# Study Questions on a Minibinder for YolI

The target is the putative tautomerase YolI, from Bacteria.

Target sequence: MPLLMIDTIRGQYDETELRRLMDAVQDAVVDAFGVPDTDRYQILTQHEPFELVALDTGLGIQRSARLVIVRVTSKERPQDAKVALYRALARTLHERLGIQGNDLVVSITENGDADWSFGQGEAQFLTGAL

Starting binder, 85 residues: VSTDPDDLRARHARYLRARRRYRRGLRRAQRLLRENLASPAGRSPAGRARSAALRRDVRIYRYELREVAYSLADVRAKMRENGLS

Modelled complex:
């Protein structure tokens, strides 16, 4: 069950493009993780340019204003699924939006069953409802 | 959740790819675990830590395979309801 925060720079994408971006991100998550159709939780944020900073970690990767940062909160995933996600995101965002691999940054934070509540003040992974 | 035929086929294909990847990962982790447990190096502190990590990977792969099996069954049922194969 992943929660996705999708960070962009304001003015770089119109609403049609942003909706396509959110769909492309979800399809990449399904491709890499195999999550059910009902497992879609996304927060899109458009930042003023000064509010979003990404350098290159010494890798020589130059970013443009079309930068997209995808932050993933998910229960444990195997390393190969995480690598598959990075590749699927890069491929899908490029194919559907022309986003270059230099402009994609992905980070995953893992959590556990006790770290989710999908409503009602309940921990549905702990109650066995999930 | 869309029931458009092209969307259902695409979702089905994505689930099949994820399942194939998880099956390969599980088989690899199980093989490495058996090899490590059978070796004298596997009894060292480093070897025991490696076995613990491999057991965790096996648990995760088994969990994810159960999840993707549910997703496949669901999309296949929707495909049948819509006259798809």
């Amino acid at each position: 069950m992943p929660l996705l925060m999708i960070d962009t720079i304001r003015g770089q994408y119109d609403e049609t493009e942003l909706r396509r971006l959110m769909d492309a991100v979800q399809d990449a998550v399904v491709d890499a993780f195999g999550v059910p159709d009902t497992d879609r939780y996304q927060i899109l944020t458009q930042h003023e340019p000064f509010e979003l900073v990404a350098l290159d970690t010494g890798l020589g990767i130059q970013r443009s204003a079309r930068l997209v940062i995808v932050r993933v909160t998910s229960k444990e995933r195997p390393q190969d699924a995480k690598v598959a996600l990075y590749r699927a995101l890069a491929r899908t965002l490029h194919e559907r939006l022309g986003i270059q691999g230099n402009d994609l940054v992905v980070s995953i934070t893992e959590n556990g069953d006790a770290d989710w509540s999908f409503g009602q003040g309940e921990a549905q992974f702990l109650t066995g409802a999930l | 959740v869309s029931t458009d035929p092209d969307d259902l086929r695409a979702r089905h294909a994505r689930y099949l790819r994820a399942r194939r990847r998880y099956r390969r990962g599980l088989r690899r982790a199980q093989r490495l675990l058996r090899e490590n447990l059978a070796s004298p190096a596997g009894r060292s502190p480093a070897g025991r830590a490696r076995s613990a990590a491999l057991r965790r990977d096996v648990r995760i792969y088994r969990y994810e395979l159960r999840e993707v099996a549910y997703s496949l069954a669901d999309v296949r049922a929707k495909m049948r309801e819509n006259g798809l194969s």

Every structure and every binding effect described here is a computational prediction; no experimental measurement was used.

## Helix 2 near G34, helix 1 near D27 and D31

Q: The first parent is the starting binder. Position 68, on the binder's helix 2, holds a small aliphatic valine. What happens with the replacement V68Y, which puts a large aromatic ring there?

A: V68Y is predicted to destabilize the complex, so the parent keeps V68. In the parent, V68 only grazes the target's G34, in a loop. The model cannot place Y68 reliably, so its new contacts are unknown. A likely reason is size: a tyrosine ring may be too bulky for a spot where valine makes just a light touch.

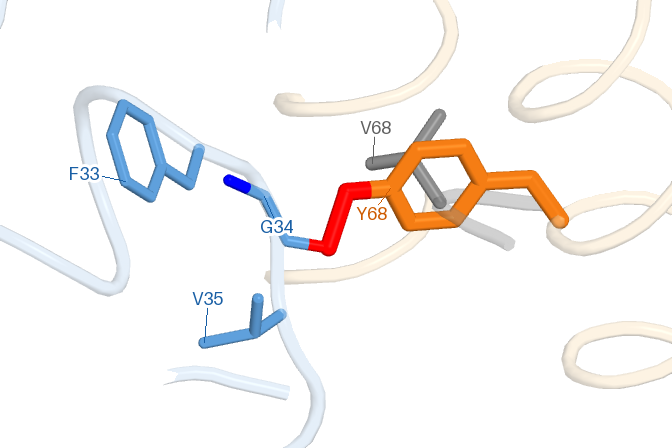
Close-up of V68Y, with the old side chain in gray, the new one in orange and the target's F33, G34 and V35 in blue. Throughout, dashed lines are the polar contacts of just the one model drawn; only those that persist from model to model count as bonds in the text.

Q: R14 lies on the binder's helix 1. Does R14K, which swaps one positively charged side chain for another, preserve binding?

A: No, predicted binding is reduced, and R14 stays in the parent. R14 forms a salt bridge with the target's D27 and packs against D27, V30 and D31, while sitting near the like-charged R96. K14 has no dependable placement in the model. Since the charge is unchanged, the larger head group of arginine probably matters here, both for pairing with acid and for packing.

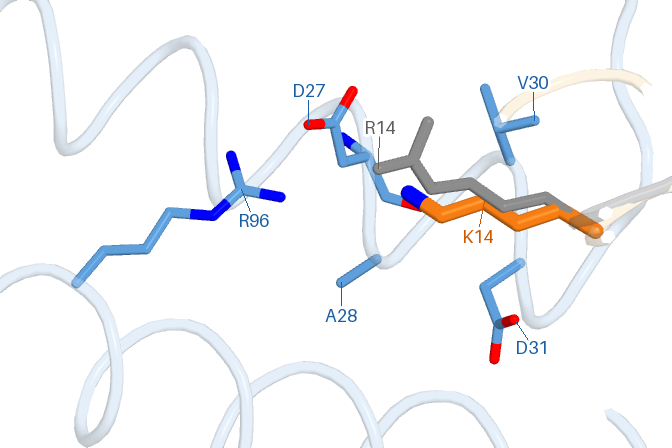
Close-up of R14K, laid onto the earlier design's pose, with the target's D27, A28, V30, D31 and R96.

Q: Further along helix 1 is R21. What does the replacement R21E do, turning a positive side chain into a negative one?

A: The modelled interface deteriorates, and the parent is unchanged. The side chain of R21 hydrogen-bonds to the backbone of the target's D31 and A32 and packs against D80 and A84. Where E21 would settle is uncertain. The likely problem is charge: D31 and D80 are acidic, which suits an arginine better than a glutamate.

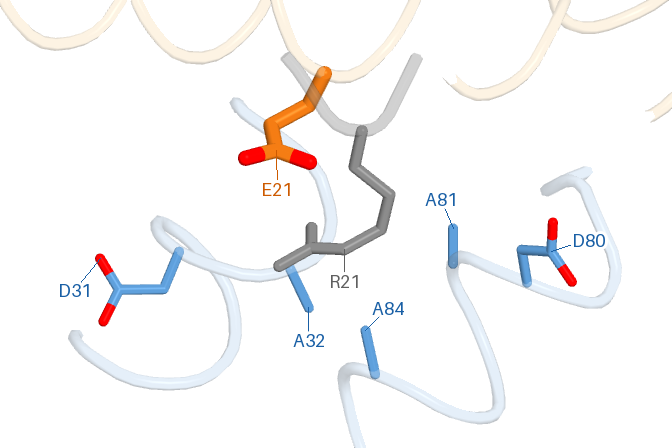
Close-up of R21E, with the target's D31, A32, D80, A81 and A84.

Q: R21D tests the same position with a shorter acid. Does the reduced length change the result?

A: R21D, too, is predicted to destabilize the complex, so R21 remains. The parent's contacts with D31, A32, D80 and A84 are the ones at stake, and D21 cannot be positioned with confidence. A negative charge close to the target's acids again offers a plausible explanation, whatever the length of the side chain.

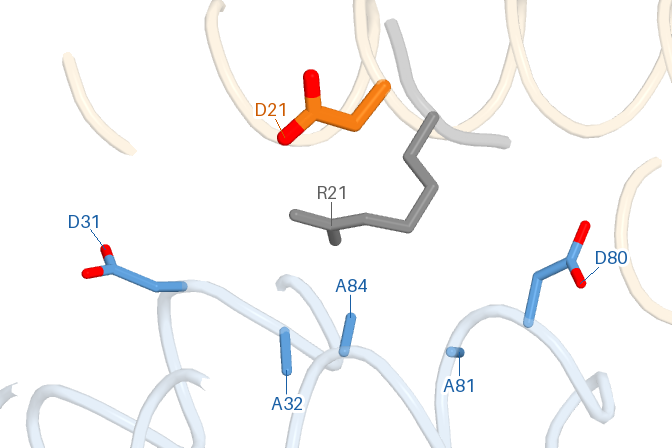
Close-up of R21D, with the target's D31, A32, D80, A81 and A84.

## The loop at E76, R77 and P78

Q: I60 is a branched aliphatic residue on the binder's helix 2. How does the larger, aromatic I60Y fare?

A: Predicted binding is strongly reduced, and the parent retains I60. That isoleucine packs on three neighbouring loop residues of the target, E76, R77 and P78. The model gives no trustworthy position for Y60. Tyrosine is probably too large for the space that isoleucine fills.

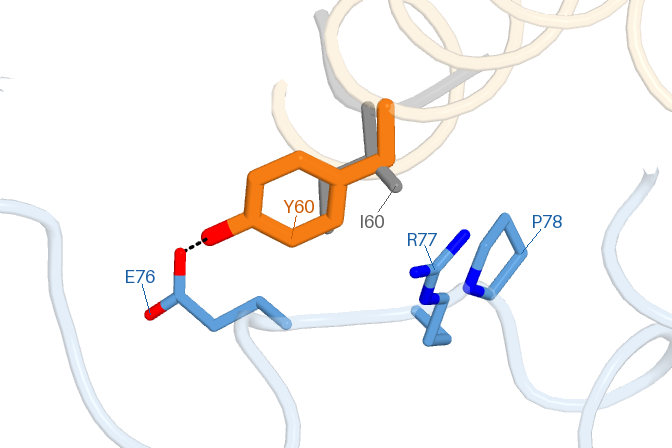
Close-up of I60Y, with the target's E76, R77 and P78.

Q: One turn earlier on helix 2, R56M exchanges a charged side chain for a flexible, uncharged one. What is the effect?

A: Predicted binding is unchanged, and the replacement is not carried forward. R56 makes only a marginal contact with the target's E76, and M56 does the same. With so little contact to begin with, the lost positive charge probably had little influence on the interface.

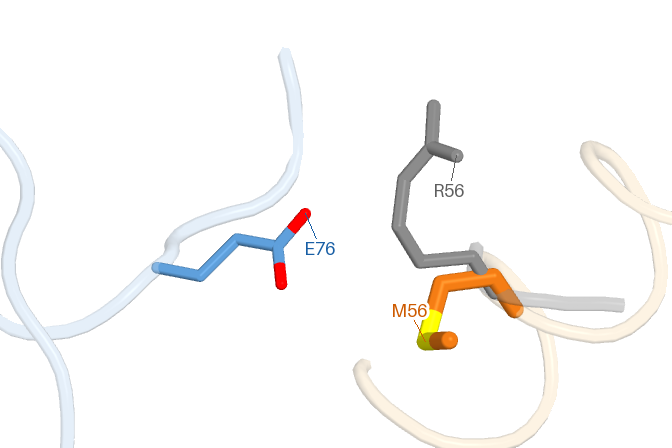
Close-up of R56M, with the target's E76.

Q: Position 60 is tried again, this time with I60V, which trims the side chain by one carbon. Is the smaller residue tolerated?

A: The complex is predicted to be destabilized, though not as severely as with I60Y, and the parent still has I60. The contacts in question are again those with E76, R77 and P78, and V60 lacks a confident placement. Valine may simply be too small to fill the contact, which would make isoleucine the best fit of the three sizes tried.

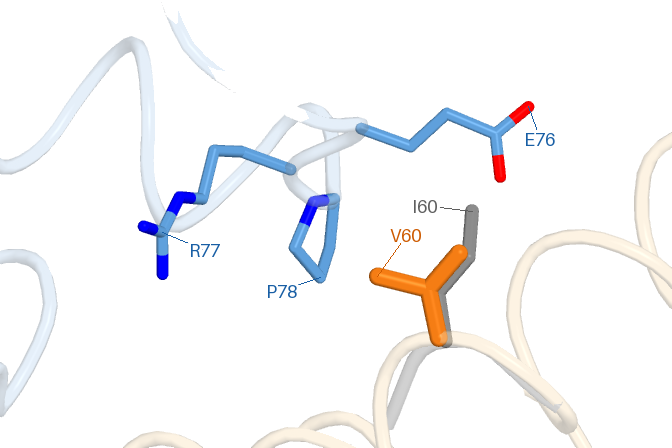
Close-up of I60V, with the target's E76, R77 and P78.

Q: Next to it on helix 2 is Y61. What does Y61M do, replacing an aromatic ring and its hydroxyl with a flexible, nonpolar chain?

A: The modelled interface neither improves nor deteriorates, and Y61 stays. Y61 packs on the target's P78 and D80 and hydrogen-bonds to D80. M61 keeps the packing on P78 but loses both contacts with D80, and the binder's E64 no longer packs on R77. The retained hydrophobic contact with P78 may be what compensates.

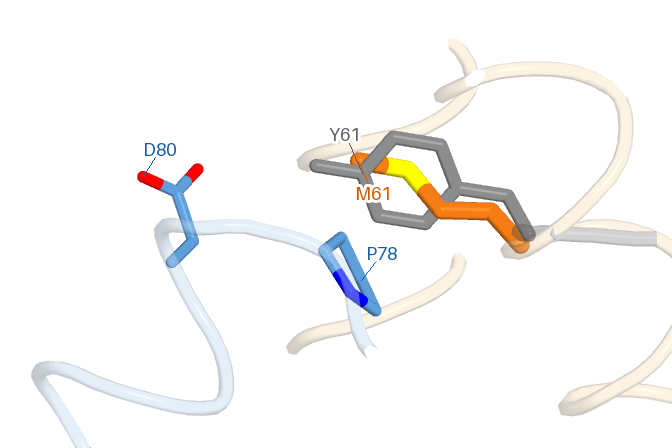
Close-up of Y61M, with the target's P78 and D80.

## Beside D80 and R77

Q: G25, on helix 1, has no side chain. What follows from G25L, which adds a bulky aliphatic one?

A: G25L is predicted to destabilize the complex strongly, and the parent keeps its glycine. G25 comes only just within reach of the target's D80, and L25 has no reliable pose. The added bulk is the probable cause, since a glycine this close to the target leaves little reason to expect room for leucine.

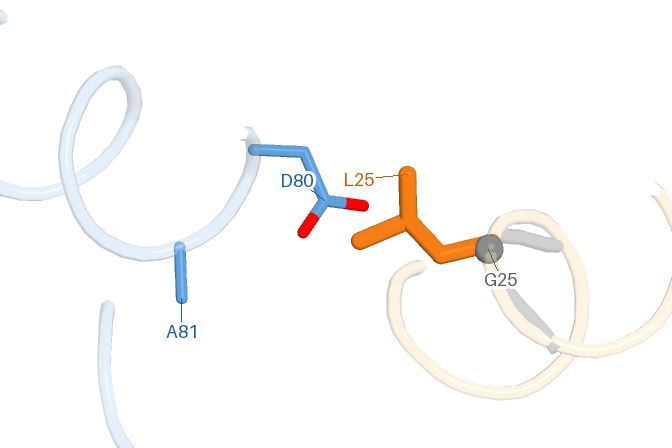
Close-up of G25L, laid onto the earlier design's pose, with the target's D80 and A81.

Q: Position 61 returns with Y61W, a larger aromatic residue without the hydroxyl. Does it serve as well as tyrosine?

A: Predicted binding is reduced, so Y61 is kept. Tyrosine's contacts are packing on P78 and D80 and a hydrogen bond to D80; W61 cannot be placed confidently. Losing the hydrogen bond is a weak explanation, because Y61M loses it at no predicted cost. The greater bulk of tryptophan is the likelier one.

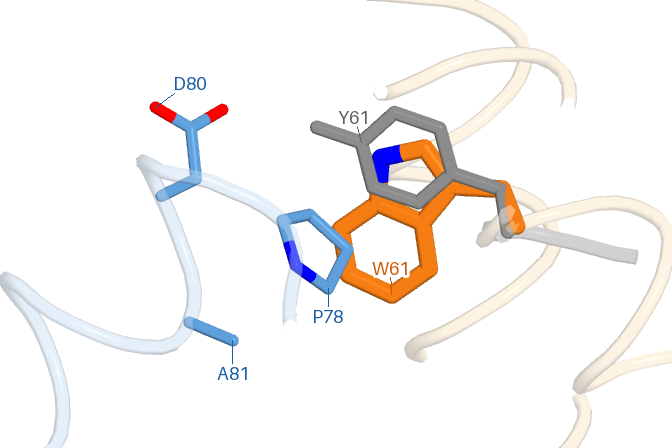
Close-up of Y61W, with the target's P78, D80 and A81.

Q: E64 is an acid on helix 2. What does the charge reversal E64K do?

A: The modelled interface deteriorates, and the parent still carries E64. This glutamate packs on the target's R77 and forms a salt bridge with it. K64 is not confidently positioned, but a second positive charge beside R77 would probably be repelled.

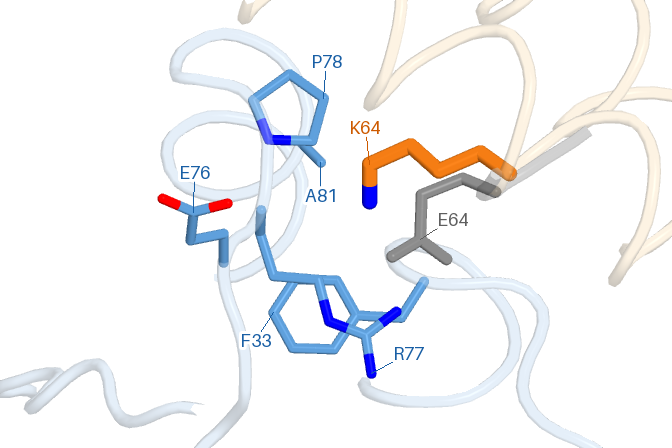
Close-up of E64K, laid onto the earlier design's pose, with the target's F33, E76, R77, P78 and A81.

## From the D37 loop back to R77

Q: Two replacements arrive together: V1R + G25D. The first puts a positive charge at the binder's N-terminus, the second an acid on helix 1. What is their joint effect?

A: Together they are predicted to destabilize the complex strongly, and neither is carried forward. V1 packs on the target's D37, while G25 lies close to D80; the new residues have no dependable placement. An acid near D80 may be repelled, but the pair was not separated, so the share of each replacement is unknown.

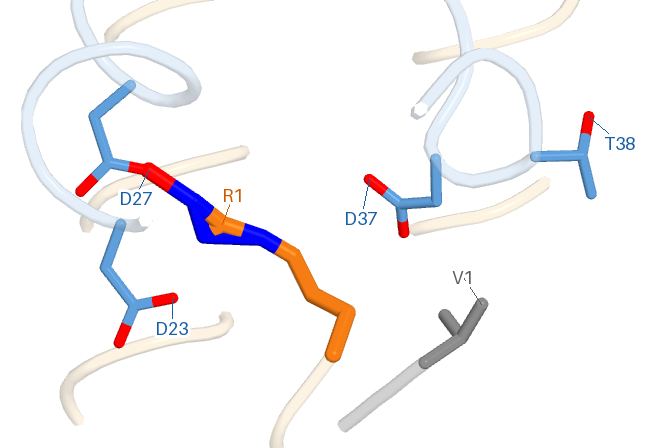
Close-up of V1R, from the pair V1R + G25D, with the target's D23, D27, D37 and T38.

Q: E64 is replaced once more, with E64Q, which has nearly the same shape but no charge. How does it compare?

A: Predicted binding is greatly improved, and the design with Q64 becomes the new parent. The salt bridge with R77 is gone, but Q64 hydrogen-bonds to R77 and still packs on it. Elsewhere, the binder's E67 now packs on the target's V35 and P36, although it also comes near the like-charged D39. Glutamine probably suits R77 because it is polar without adding repulsion, yet these contacts do not fully account for so large a gain.

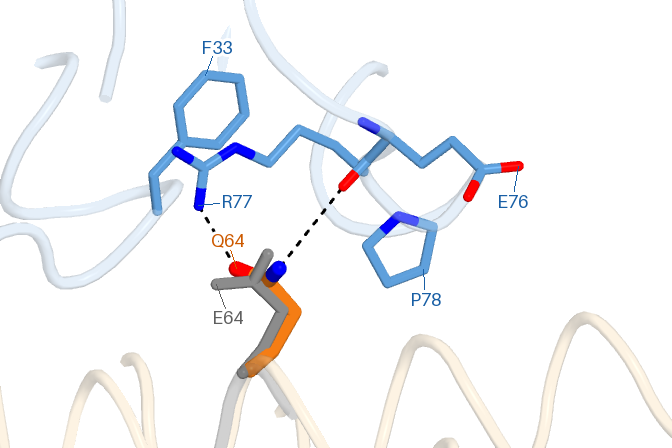
Close-up of E64Q, with the target's F33, E76, R77 and P78.

Q: From this parent, Y15G + R59W removes a side chain from helix 1 and puts a large aromatic one in place of a charged residue on helix 2. What happens?

A: The modelled interface deteriorates sharply, and the parent stays as it was. Y15 packs on the target's V30, G34 and V35, and its side chain hydrogen-bonds to the backbone of V35. R59 forms a salt bridge with E76. Neither G15 nor W59 is placed reliably. Both changes remove groups suited to those contacts, so either could be responsible, or both.

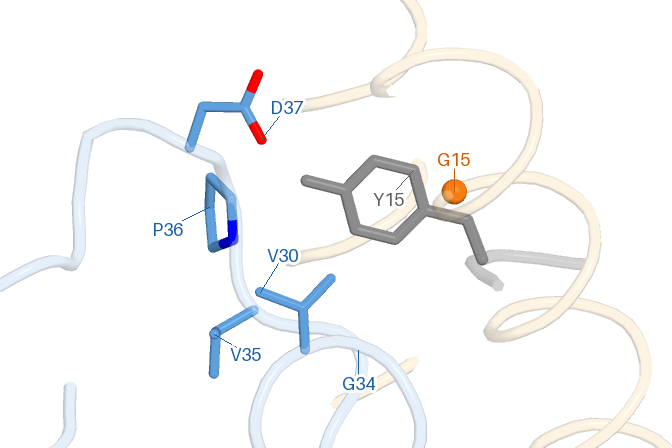
Close-up of Y15G, from the pair Y15G + R59W, with the target's V30, G34, V35, P36 and D37.

## Helix 1 at A32 and the length of helix 2

Q: Position 21 is tested with an uncharged aromatic residue, R21F. Can a ring replace the arginine?

A: It is predicted to destabilize the complex strongly, so R21 survives again. In this parent, R21 hydrogen-bonds to the backbone of D31 and A32 and packs on A32, D80 and A84. The position of F21 is unclear. Like the two acids, phenylalanine lacks the positive charge that probably suits a site near D31 and D80.

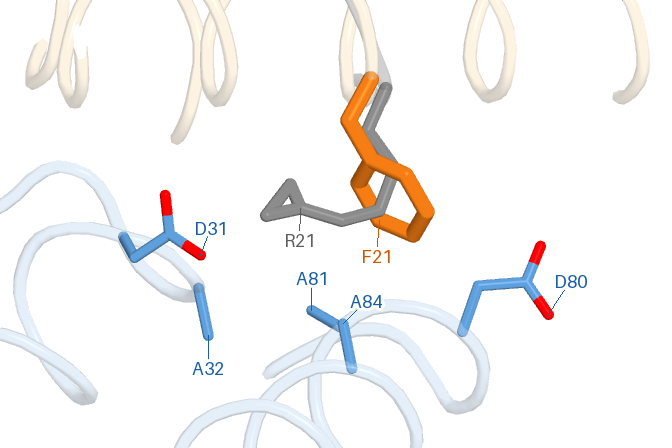
Close-up of R21F, with the target's D31, A32, D80, A81 and A84.

Q: S71, on helix 2, is small and polar. Does S71T, which adds one methyl group, make much difference?

A: A large one: predicted binding is strongly reduced, and the parent keeps S71. Serine hydrogen-bonds to the backbone of the target's G34 and packs on P36, whereas T71 keeps only the packing. The binder also shifts. R14 loses its packing on D27 and D31, while Y15 gains packing on P36, Y22 a hydrogen bond to the backbone of G34, and R28 a salt bridge with D80. The extra methyl is perhaps too much for a tight spot, and the new contacts do not make up for it.

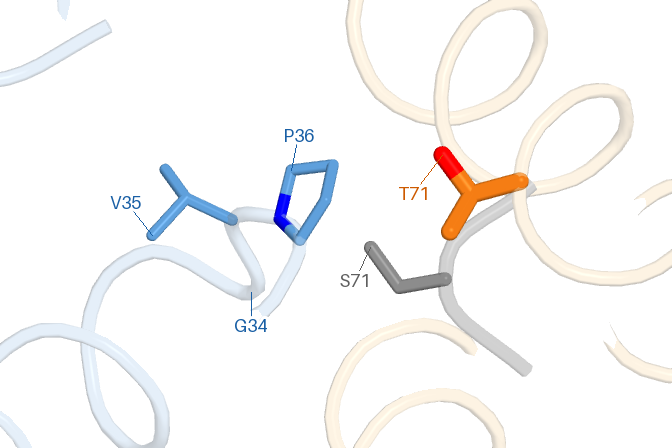
Close-up of S71T, with the target's G34, V35 and P36.

Q: E35Q + V68I combines the loss of a charge on helix 1 with a slightly larger aliphatic side chain on helix 2. What is the outcome?

A: The pair is predicted to stabilize the complex, and both replacements enter the parent. Position 35 has no steady contact with the target before or after. I68 lightly touches F33 as well as G34, where V68 reached only G34. Y22 now packs on D80 and Q64 hydrogen-bonds to the backbone of F33, but R21 loses its hydrogen bond to A32 and its packing on A32 and D80. Isoleucine's modest extra size may help, though the two replacements were not tested apart.

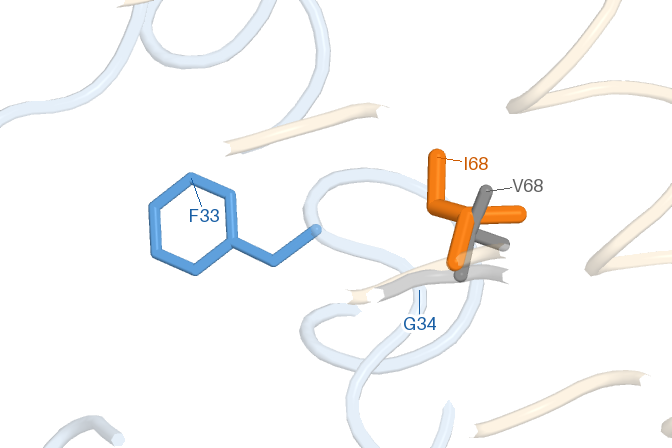
Close-up of V68I, from the pair E35Q + V68I, with the target's F33 and G34.

Q: Y63D, on helix 2, turns a large aromatic residue into a small acid. How does the parent respond?

A: The modelled interface improves, and Y63D is carried forward. Neither Y63 in this parent nor D63 has a steady contact with the target, and R17 even loses its salt bridge with D31. The contacts therefore leave the gain unexplained.

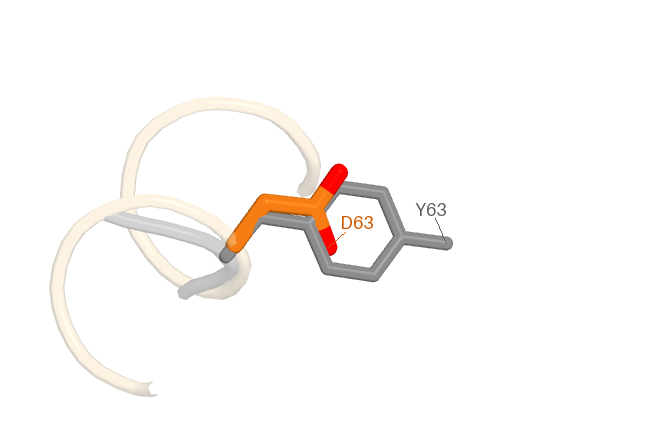
Close-up of Y63D, with no target residue close enough to be drawn.

## The final design

The best design overall is this last parent, which carries E64Q, E35Q, V68I and Y63D. Its binding is predicted to be far better than that of the starting binder.

Final binder sequence: VSTDPDDLRARHARYLRARRRYRRGLRRAQRLLRQNLASPAGRSPAGRARSAALRRDVRIYRDQLREIAYSLADVRAKMRENGLS

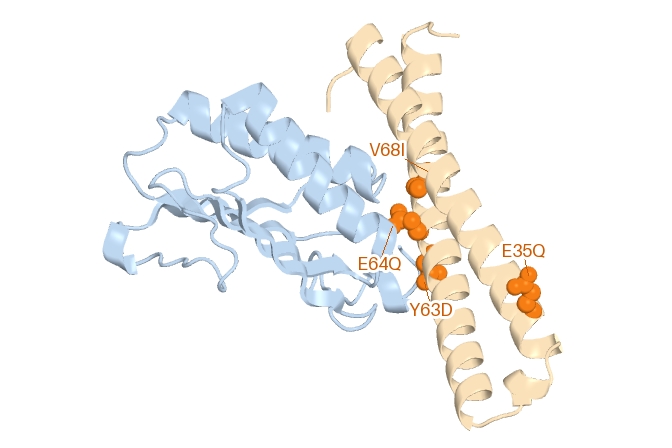
The whole final complex, with the target in pale blue, the binder in pale orange and the side chains that differ from the start as orange spheres.

## What this target wants from a binder

The predictions favor a positive face on helix 1 toward the target's acids. R14 pairs with D27 and D31, R11 with D37, and lysine is a poor stand-in at position 14. Arginine is also favored at position 21 over glutamate, aspartate and phenylalanine, although R21 has no listed contact in the final design, so its role remains unclear.

Along the loop at E76, R77 and P78, the predictions favor isoleucine at position 60, with both valine and tyrosine disfavored. Position 61 accepts tyrosine or methionine, but not the bulk of tryptophan. Beside R77, position 64 favors neutral, polar glutamine over glutamate, and lysine is best avoided.

Near G34 and P36, small size matters: serine is favored over threonine at position 71. Position 68 disfavors tyrosine, while isoleucine was seen to help only alongside E35Q. Glycine is favored at position 25; leucine is strongly disfavored, and aspartate was tried only together with V1R. Y15 and R59 both have fitting contacts, with V35 and E76 among others, but they were replaced only as a pair, so the importance of each remains open.